An arginine on a loop of the target, the protein with UniProt accession O27280, sits among tyrosines of the starting binder, an antibody Fv. All structures here are modelled, so read every effect on binding as a prediction rather than a measurement.

Target: MDSMNVPEVLEIKRIVEESESVKTFIFSWDFRREVRPGQFVMVWDFRDEKPMSVSLIDPVRSEIGISIRRVGEFTDRVHGLSEGDLLGIRGPYGRGFELMGRDILLVGGGIGMAPLAALADEATARGMRVDALVAARTADELLFLDRLEAAGVNISTCTDDGSCGFKGFAHERLLTLEENHDMAAVCGPEPMMFQVMRILDERDVPAQLSLERYMKCAVGICGQCCLDDTGFRVCAEGPVFWSQELSRVREFGRYRRDPAGRRVPW

Starting binder: VH: QVQLQQSGPGLVKPSQTLSLTCAISGDSVSSDSAAWNWIRQSPSRGLEWLGRTYYTSKWYNDYAVSVKSRITINPDTSKNQFSLQLNSVTPEDTAVYYCAREYPGDYYGMDVWGQGTLVTVSS VL: QSVLTQPPSASGTPGQRVTISCSGSSSNIGSYYVYWYQQLPGTAPKLLIYGNDQRPSGVPDRFSGSKSGTSASLAITGLQAEDEADYYCQSYDDSLSGYVFGGGTKLTVL

Predicted complex (target, then binder):
């Protein structure tokens, strides 16, 4: 049996409070095992198991970080943990982001900045120029700004309420920004990603987008993470897709499915 | 500039113990960022990892399953070196033996290698 | 038999692009980073690529690595006479609990 499919019980080495609602949990990691920005792990609190994106990949310190927003019962329990407490981690799973060219645009909404922060670290380490558009509802929800600045990333912000940066949605801010990128990486609320994808497609900027779907097995067997129309499994063929792969998916940006498989609007 | 210098006999009789030493300059065998490996190379098996030793809060060893019952790798902090012992050798253990540093941590690969030592197992 | 499978030989002319494949399984390349080593005649292996596609300082950018699924590839562009060497891929194997190497590819520059 593949050891990646069984949770490894790891000690929480460090906790970073990113905002009032987001914490990064840092673990020691065996870097013989591949981990790439855009992949996810299943986090097990000994009662339930949820997918979480990797937000920190630090081979020098042999550490990974997982950023978790408090949104319900599972994440409330995890946020109540302290350094030295234990969590089960299995993975990583899925296809991560691929870097190309010299100039990359990151567009992140809310917790969607987590995998993009990991990607920014890799891109800057490779000598790429990185521009990031960081979006949130309010200034207090903008994530990773200090970390991105320290890495040399050129940051633009937008907030729905105008409390920081551009007042408006990410795609509206994007229309006012430089168009000269070799690629883009996008992660955030699906309606935001859909609008951003359309703009990037019109500009002929290759884009990769990270999707979220309900997951159970995380290894492509159960089919719970499948996209309509194509049958792509978010846990196996994604969570990162090229915009051209998503252009054939009528579901993307228009509706989602609840755990019972019912269509619900965004 | 880290250098690894190997020493040890090039001829060992069957059923005896193969012993080699790798001396380290420019780094410490007790560095918590490094692992110290032994690898061998033969025409029949190609490159074959044998094991490693490394220090964090204490000394650890990892050994290849194929030789685990016969192998010992020991650090010597006073001489800044590490050794390989392979018991009960047969002609199939004839190979060029290399020591190598894995640094920093497990991600970056084996960045420095010793010069290699041909060990022949023959009567 | 090597755990990772490489073609035993490859060849090219100066200036050409050559690729060397490395085939494994979900217990190694599919889950673990791939490394490449160059071995010139009579010398120890030298690290060429780490982390699937990263070059150590001093390695020319005409060497590049990539990985897809359970397979990896080393590409050499602008082939030069001094690139004539043996090339080995390396990964970690979960079932063997240890590092594993490919059988090596002898590259001849014609």
């Amino acid at each position: 049996m593949d050891s990646m499919n069984v949770p490894e019980v790891l000690e929480i080495k460090r906790i970073v409070e990113e905002s009032e609602s987001v914490k990064t949990f840092i673990f020691s990691w065996d870097f013989r095992r591949e981990v790439r920005p855009g992949q996810f792990v299943m986090v097990w609190d000994f009662r339930d198991e949820k997918p979480m994106s990797v937000s920190l990949i630090d081979p020098v310190r042999s550490e990974i970080g997982i950023s978790i927003r408090r949104v319900g019962e599972f994440t409330d329990r995890v946020h109540g943990l302290s350094e030295g407490d234990l969590l089960g981690i299995r993975g990583p799973y899925g296809r991560g982001f691929e870097l190309m060219g010299r100039d990359i645009l990151l567009v992140g909404g809310g917790i969607g900045m987590a995998p993009l922060a990991a990607l920014a670290d890799e891109a800057t380490a490779r000598g790429m120029r990185v521009d990031a558009l960081v979006a949130a509802r309010t200034a207090d929800e903008l994530l990773f700004l200090d970390r991105l600045e320290a890495a040399g990333v050129n940051i633009s912000t937008c907030t729905d309420d105008g409390s920081c940066g551009f007042k408006g949605f990410a795609h509206e801010r994007l229309l006012t920004l430089e168009e000269n990128h070799d690629m883009a990486a996008v992660c955030g609320p699906e309606p935001m990603m859909f609008q951003v994808m359309r703009i990037l497609d019109e500009r002929d900027v290759p884009a990769q987008l990270s999707l979220e779907r309900y997951m159970k097995c995380a290894v492509g067997i159960c089919g719970q993470c499948c996209l309509d129309d194509t049958g792509f499994r978010v846990c196996a063929e994604g969570p990162v897709f090229w915009s051209q792969e998503l252009s054939r998916v009528r579901e993307f940006g228009r509706y989602r499915r609840d755990p019972a498989g019912r269509r619900v609007p965004w | 500039q880290v250098q690894l210098q190997q020493s040890g006999p090039g001829l060992v009789k069957p059923s005896q113990t193969l012993s080699l030493t790798c001396a380290i300059s420019g780094d410490s065998v007790s560095s918590d960022s490094a692992a110290w490996n032994w690898i061998r190379q033969s025409p029949s098996r190609g490159l074959e990892w044998l094991g490693r030793t490394y220090y964090t809060s204490k000394w650890y060893n990892d050994y290849a399953v194929s030789v685990k019952s016969r192998i010992t790798i020991n650090p010597d902090t006073s001489k800044n070196q590490f050794s390989l012992q392979l018991n009960s050798v047969t002609p199939e253990d004839t190979a060029v033996y290399y020591c190598a540093r894995e640094y920093p941590g497990d991600y970056y690969g084996m960045d420095v290698w010793g010069q290699g030592t041909l060990v022949t197992v023959s009567s | 038999q090597s755990v990772l499978t490489q073609p035993p030989s490859a060849s090219g002319t100066p200036g050409q692009r050559v690729t060397i494949s490395c085939s494994g399984s979900s217990s190694n390349i599919g889950s673990y980073y791939v490394y490449w080593y160059q071995q010139l005649p009579g010398t120890a292996p030298k690290l060429l690529i780490y982390g699937n596609d990263q070059r150590p300082s001093g390695v020319p950018d005409r060497f590049s690595g990539s990985k897809s699924g359970t397979s990896a590839s080393l590409a050499i562009t602008g082939l030069q006479a001094e690139d004539e060497a043996d090339y080995y891929c390396q990964s970690y194997d979960d079932s063997l609990s240890g590092y594993v190497f490919g059988g090596g590819t002898k590259l001849t520059v014609l």

Numbering runs sequentially along each chain, and binder residues are marked heavy or light. The arginine, target R32, lies against light Y32, Y92 and Y99 and heavy D106. Each round modifies the template, the best design so far.

Problem 1. Does the variant with heavy Y108V and light S31R bind less or more avidly than the template?

Solution. Far less avidly, by prediction. Heavy Y108 covers target P59 and V60, while light S31 touches target M4 and forms a backbone hydrogen bond with E34. The variant cannot be placed reliably, so lost aromatic surface and crowding by arginine are only possible causes.

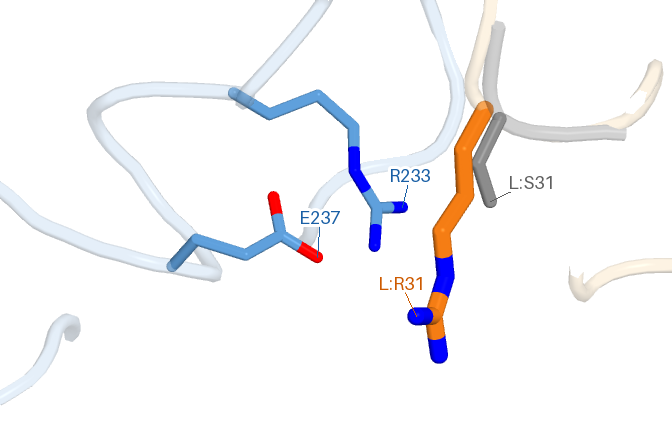
Light S31R near target R233 and E237, with the template overlaid on the new pose, the old side chain gray, the new orange and target residues blue. Here and below, any dashes link polar atoms that lie close in one sampled model; the discussion ignores those that don't recur across predictions.

Problem 2. In which direction do light D53E, Q54R and D94S push binding?

Solution. Steeply downward, in the model. Light E53 keeps the salt bridge to target R126, but the longer acid approaches target E122, which may repel it. Light R54 only grazes target A125, light S94 loses the hydrogen bond to target S3, and the binder shifts. No single replacement can be blamed.

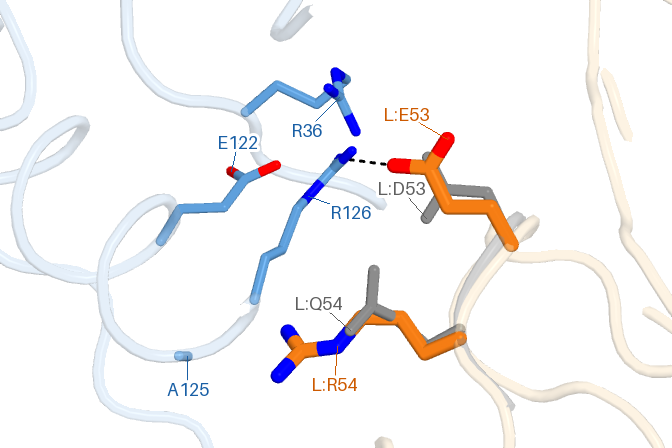
Light D53E and Q54R with target R36, E122, A125 and R126.

Problem 3. Imagine the template with heavy Y107V and light Q54Y. How would its affinity compare?

Solution. Predicted affinity is much lower. Beforehand, heavy Y107 rests on target P59 and light Q54 skims target R126; afterward, no dependable arrangement emerges. Aromatic rings stack well on proline, which valine may be unable to imitate.

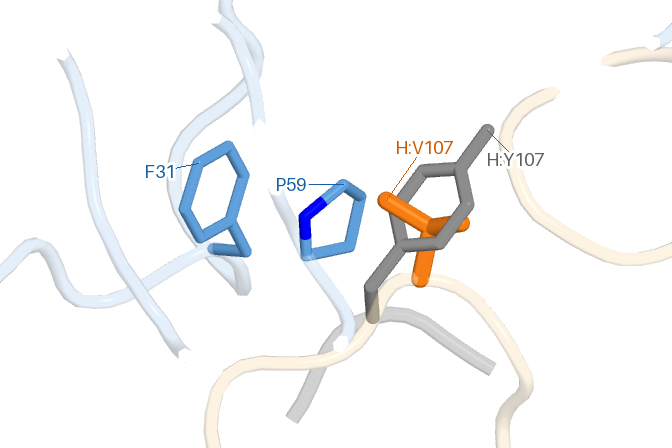
Heavy Y107V with target F31 and P59.

Problem 4. Is it true that heavy D106E and light D94S leave binding unaffected?

Solution. No, computed binding rises, and this becomes the template. Heavy E106, like the aspartate, lies against target R32 and near the like-charged D30. Light S94 trades a hydrogen bond to target S3 for a faint touch. These contacts do not explain the gain.

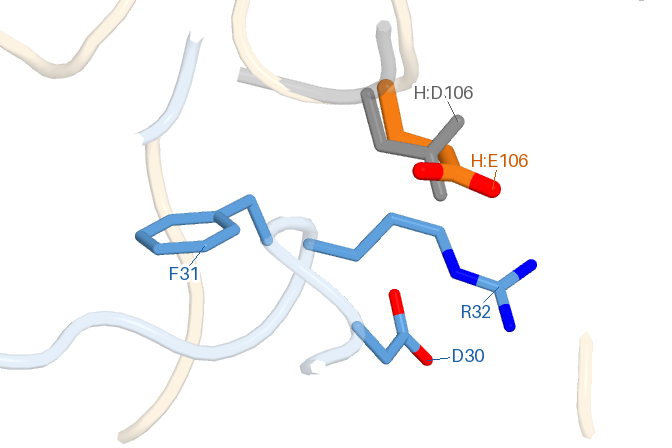
Heavy D106E with target D30, F31 and R32.

Problem 5. Should heavy R52W with light Y32R, Y33Q, S94T and Y99W go into affinity maturation?

Solution. No; the set is predicted to undermine binding badly, and its placement is uncertain. It removes the positive heavy R52 from beside target R32, but alters light Y32, Y33 and Y99, which together line target F31 to E34. Disturbing that lining plausibly matters more than changing the marginal light S94.

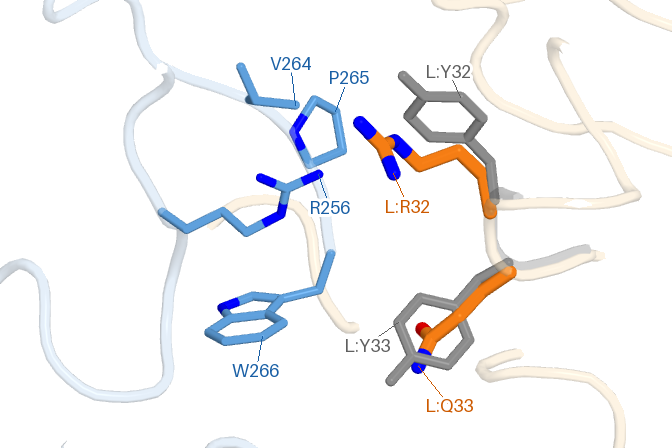
Light Y33Q and Y32R near target R256, V264, P265 and W266, with the template overlaid on the new pose.

Problem 6. With heavy G105R, heavy E106D and light D53N, is the target bound less or more avidly?

Solution. Probably less avidly, though the prediction is uncertain. Heavy D106 gains a salt bridge and backbone hydrogen bond to target R32, and heavy R105 brushes target P59. However, heavy Y108 leaves target P59 and V60, and light N53 reduces the salt bridge with target R126 to a hydrogen bond. The losses may outweigh the gains.

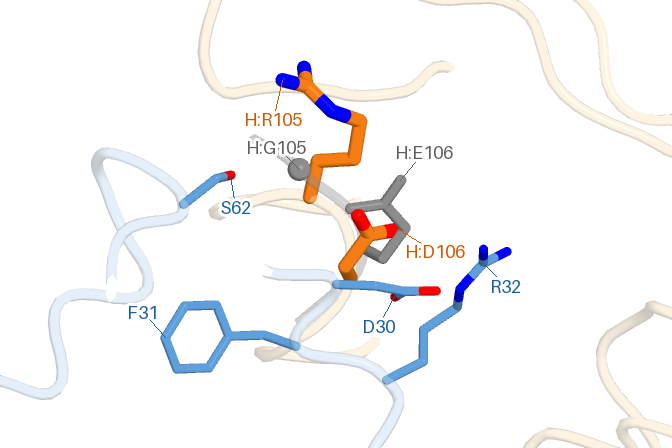
Heavy E106D and G105R with target D30, F31, R32 and S62.

Problem 7. Which way do heavy E106D, light D53N and light Q54W move binding?

Solution. Downward, by prediction. Heavy D106 keeps the glutamate's contacts, and light W54 adds packing against target A125 and R126. Light N53 again gives up the salt bridge to target R126, suggesting that this charge pair is worth keeping.

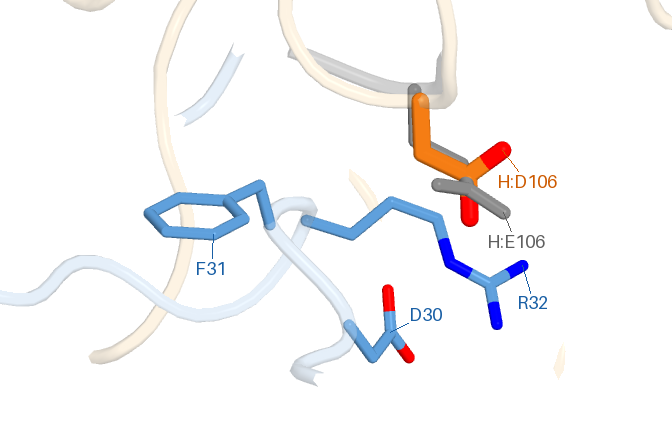
Heavy E106D with target D30, F31 and R32.

Problem 8. Picture a version with heavy D62E, G105R and E106H plus light Q54R and S94N. How would its affinity compare?

Solution. Modelled affinity is higher, and all the replacements enter the template. The longer heavy E62, in the framework, reaches target R32 for a salt bridge. Heavy H106 leans on target F31 instead of R32 and removes an acid from beside D30, while heavy R105 finds no lasting partner. Light N94 hydrogen-bonds to target S3, and light R54 lies along target R126 despite their like charges. The credit cannot be divided.

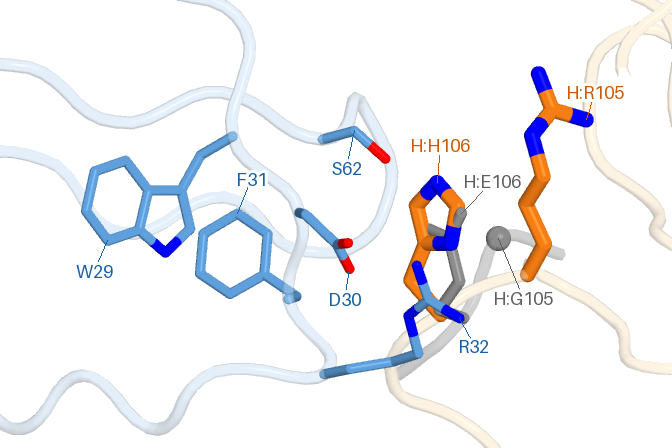
Heavy E106H and G105R with target W29, D30, F31, R32 and S62.

Problem 9. Is it true that heavy R52H and H106D leave binding unaffected?

Solution. Yes, predicted binding is essentially unchanged, and the template stays. Heavy H52 removes a like charge near target R32. Heavy D106 forms a salt bridge with that arginine but also sits near target D30, so attraction and repulsion may cancel.

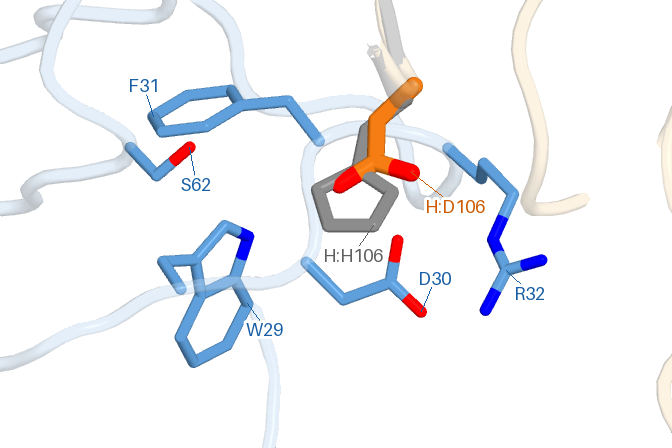
Heavy H106D with target W29, D30, F31, R32 and S62.

Problem 10. Should heavy R105S and H106D go into affinity maturation?

Solution. They are optional; computed binding holds steady, and neither is kept. Heavy S105 gains a hydrogen bond to the backbone of target P59, and heavy D106 again pairs with target R32 near D30. New polar bonds may merely repay the cost of displacing water.

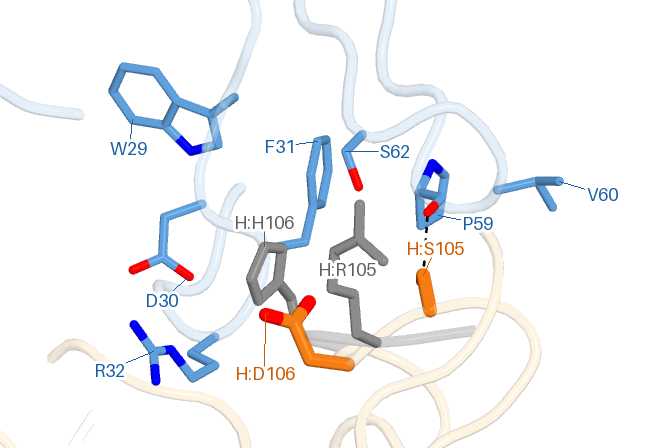
Heavy H106D and R105S with target D30, F31, R32, P59 and V60.

Problem 11. Does the variant with heavy H106D and light Y35W bind less or more avidly?

Solution. Slightly more avidly, in the model, and it becomes the template. Light W35 reaches target R32, where the tyrosine had no stable contact, and heavy D106 adds its salt bridge. A broad indole ring suits arginine's flat, charged tip. Since earlier pairings with heavy H106D are neutral, the tryptophan is the likelier contributor, though it is not tested alone.

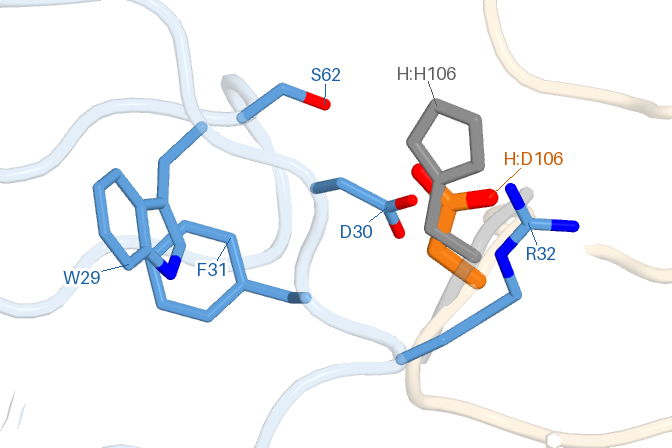
Heavy H106D with target W29, D30, F31, R32 and S62.

Problem 12. In which direction do light W35Y and Y99E push binding?

Solution. Sharply downward, by prediction, with no trustworthy pose. Light W35 and Y99 both press against target R32 in the template. Although glutamate complements arginine's charge, the result suggests that it cannot stand in for an aromatic wall here.

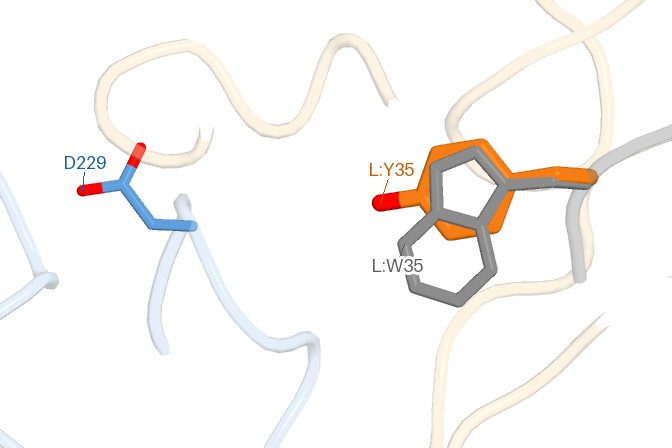
Light W35Y near target D229, with the template overlaid on the new pose.

Problem 13. Suppose the only changes are heavy Y107E and light Y92Q. How would affinity compare?

Solution. Expected affinity is far lower, and the model settles on no reliable placement. Heavy Y107 normally meets target P59, and light Y92 meets target R32. Flexible polar side chains probably replace these flat surfaces poorly, though either loss could dominate.

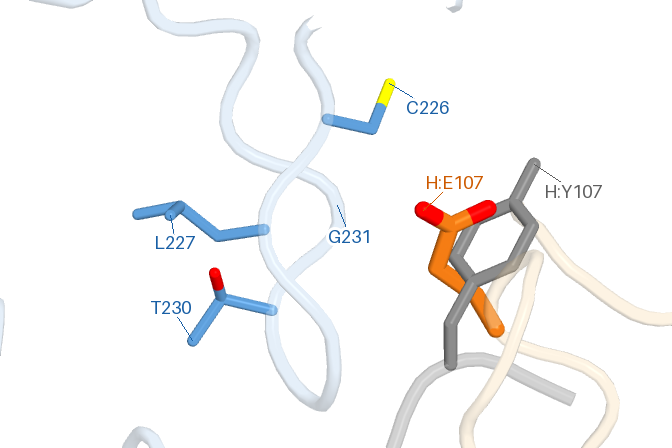
Heavy Y107E near target C226, L227, T230 and G231, with the template overlaid on the new pose.

Problem 14. Is it true that heavy D106T and light W35Y make no difference to binding?

Solution. No, modelled binding drops. Heavy T106 hydrogen-bonds to the backbone of target F31, but target R32 loses both the aspartate's salt bridge and the tryptophan's ring, a plausible cause. Light R54 also loses its hydrogen bond to the backbone of target A125.

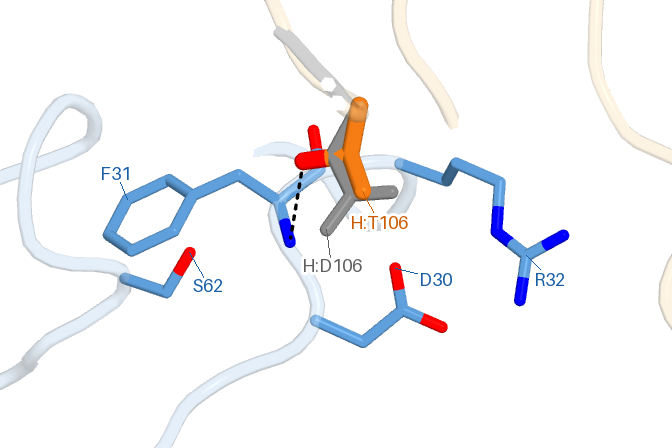
Heavy D106T with target D30, F31, R32 and S62.

Problem 15. Should heavy A35Y and light W35Y go into affinity maturation?

Solution. No; they are predicted to weaken binding greatly. Light Y35 gives up the contact with target R32, and heavy D106 stops packing against target F31 and R32. Heavy position 35 has no steady hold on the target either way, so its added bulk may act indirectly by displacing CDR-H3.

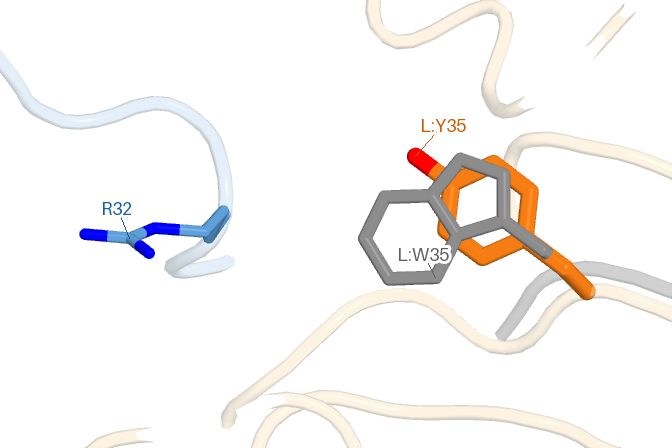
Light W35Y with target R32.

The best design comes from round 11 and is predicted to bind far better than the start. It carries heavy D62E and G105R with light Y35W, Q54R and D94N, while heavy position 106 has returned to aspartate.

Final binder: VH: QVQLQQSGPGLVKPSQTLSLTCAISGDSVSSDSAAWNWIRQSPSRGLEWLGRTYYTSKWYNEYAVSVKSRITINPDTSKNQFSLQLNSVTPEDTAVYYCAREYPRDYYGMDVWGQGTLVTVSS VL: QSVLTQPPSASGTPGQRVTISCSGSSSNIGSYYVWWYQQLPGTAPKLLIYGNDRRPSGVPDRFSGSKSGTSASLAITGLQAEDEADYYCQSYDNSLSGYVFGGGTKLTVL

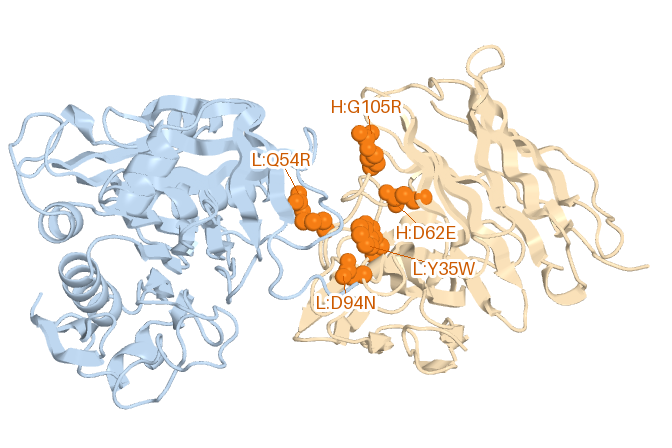
The final complex, with the target pale blue, the binder pale orange and side chains that differ from the start as orange spheres.

The predictions favor enclosing target R32 with aromatics at light 32, 33, 35, 92 and 99, supported by glutamate at heavy 62. Heavy 106 is more tolerant, with aspartate, glutamate and histidine each appearing in an improved design. The models also favor tyrosines at heavy 107 and 108 over the target P59 and V60 patch, and aspartate at light 53 facing target R126. Light N52 and K67 provide polar partners for target E34, though neither is varied, and light N94 provides one for target S3.

The predictions argue against trading the interface rings for small or polar side chains, neutralizing or lengthening light D53, and adding bulk at heavy 35. Each of these warnings rests on replacements made in combination.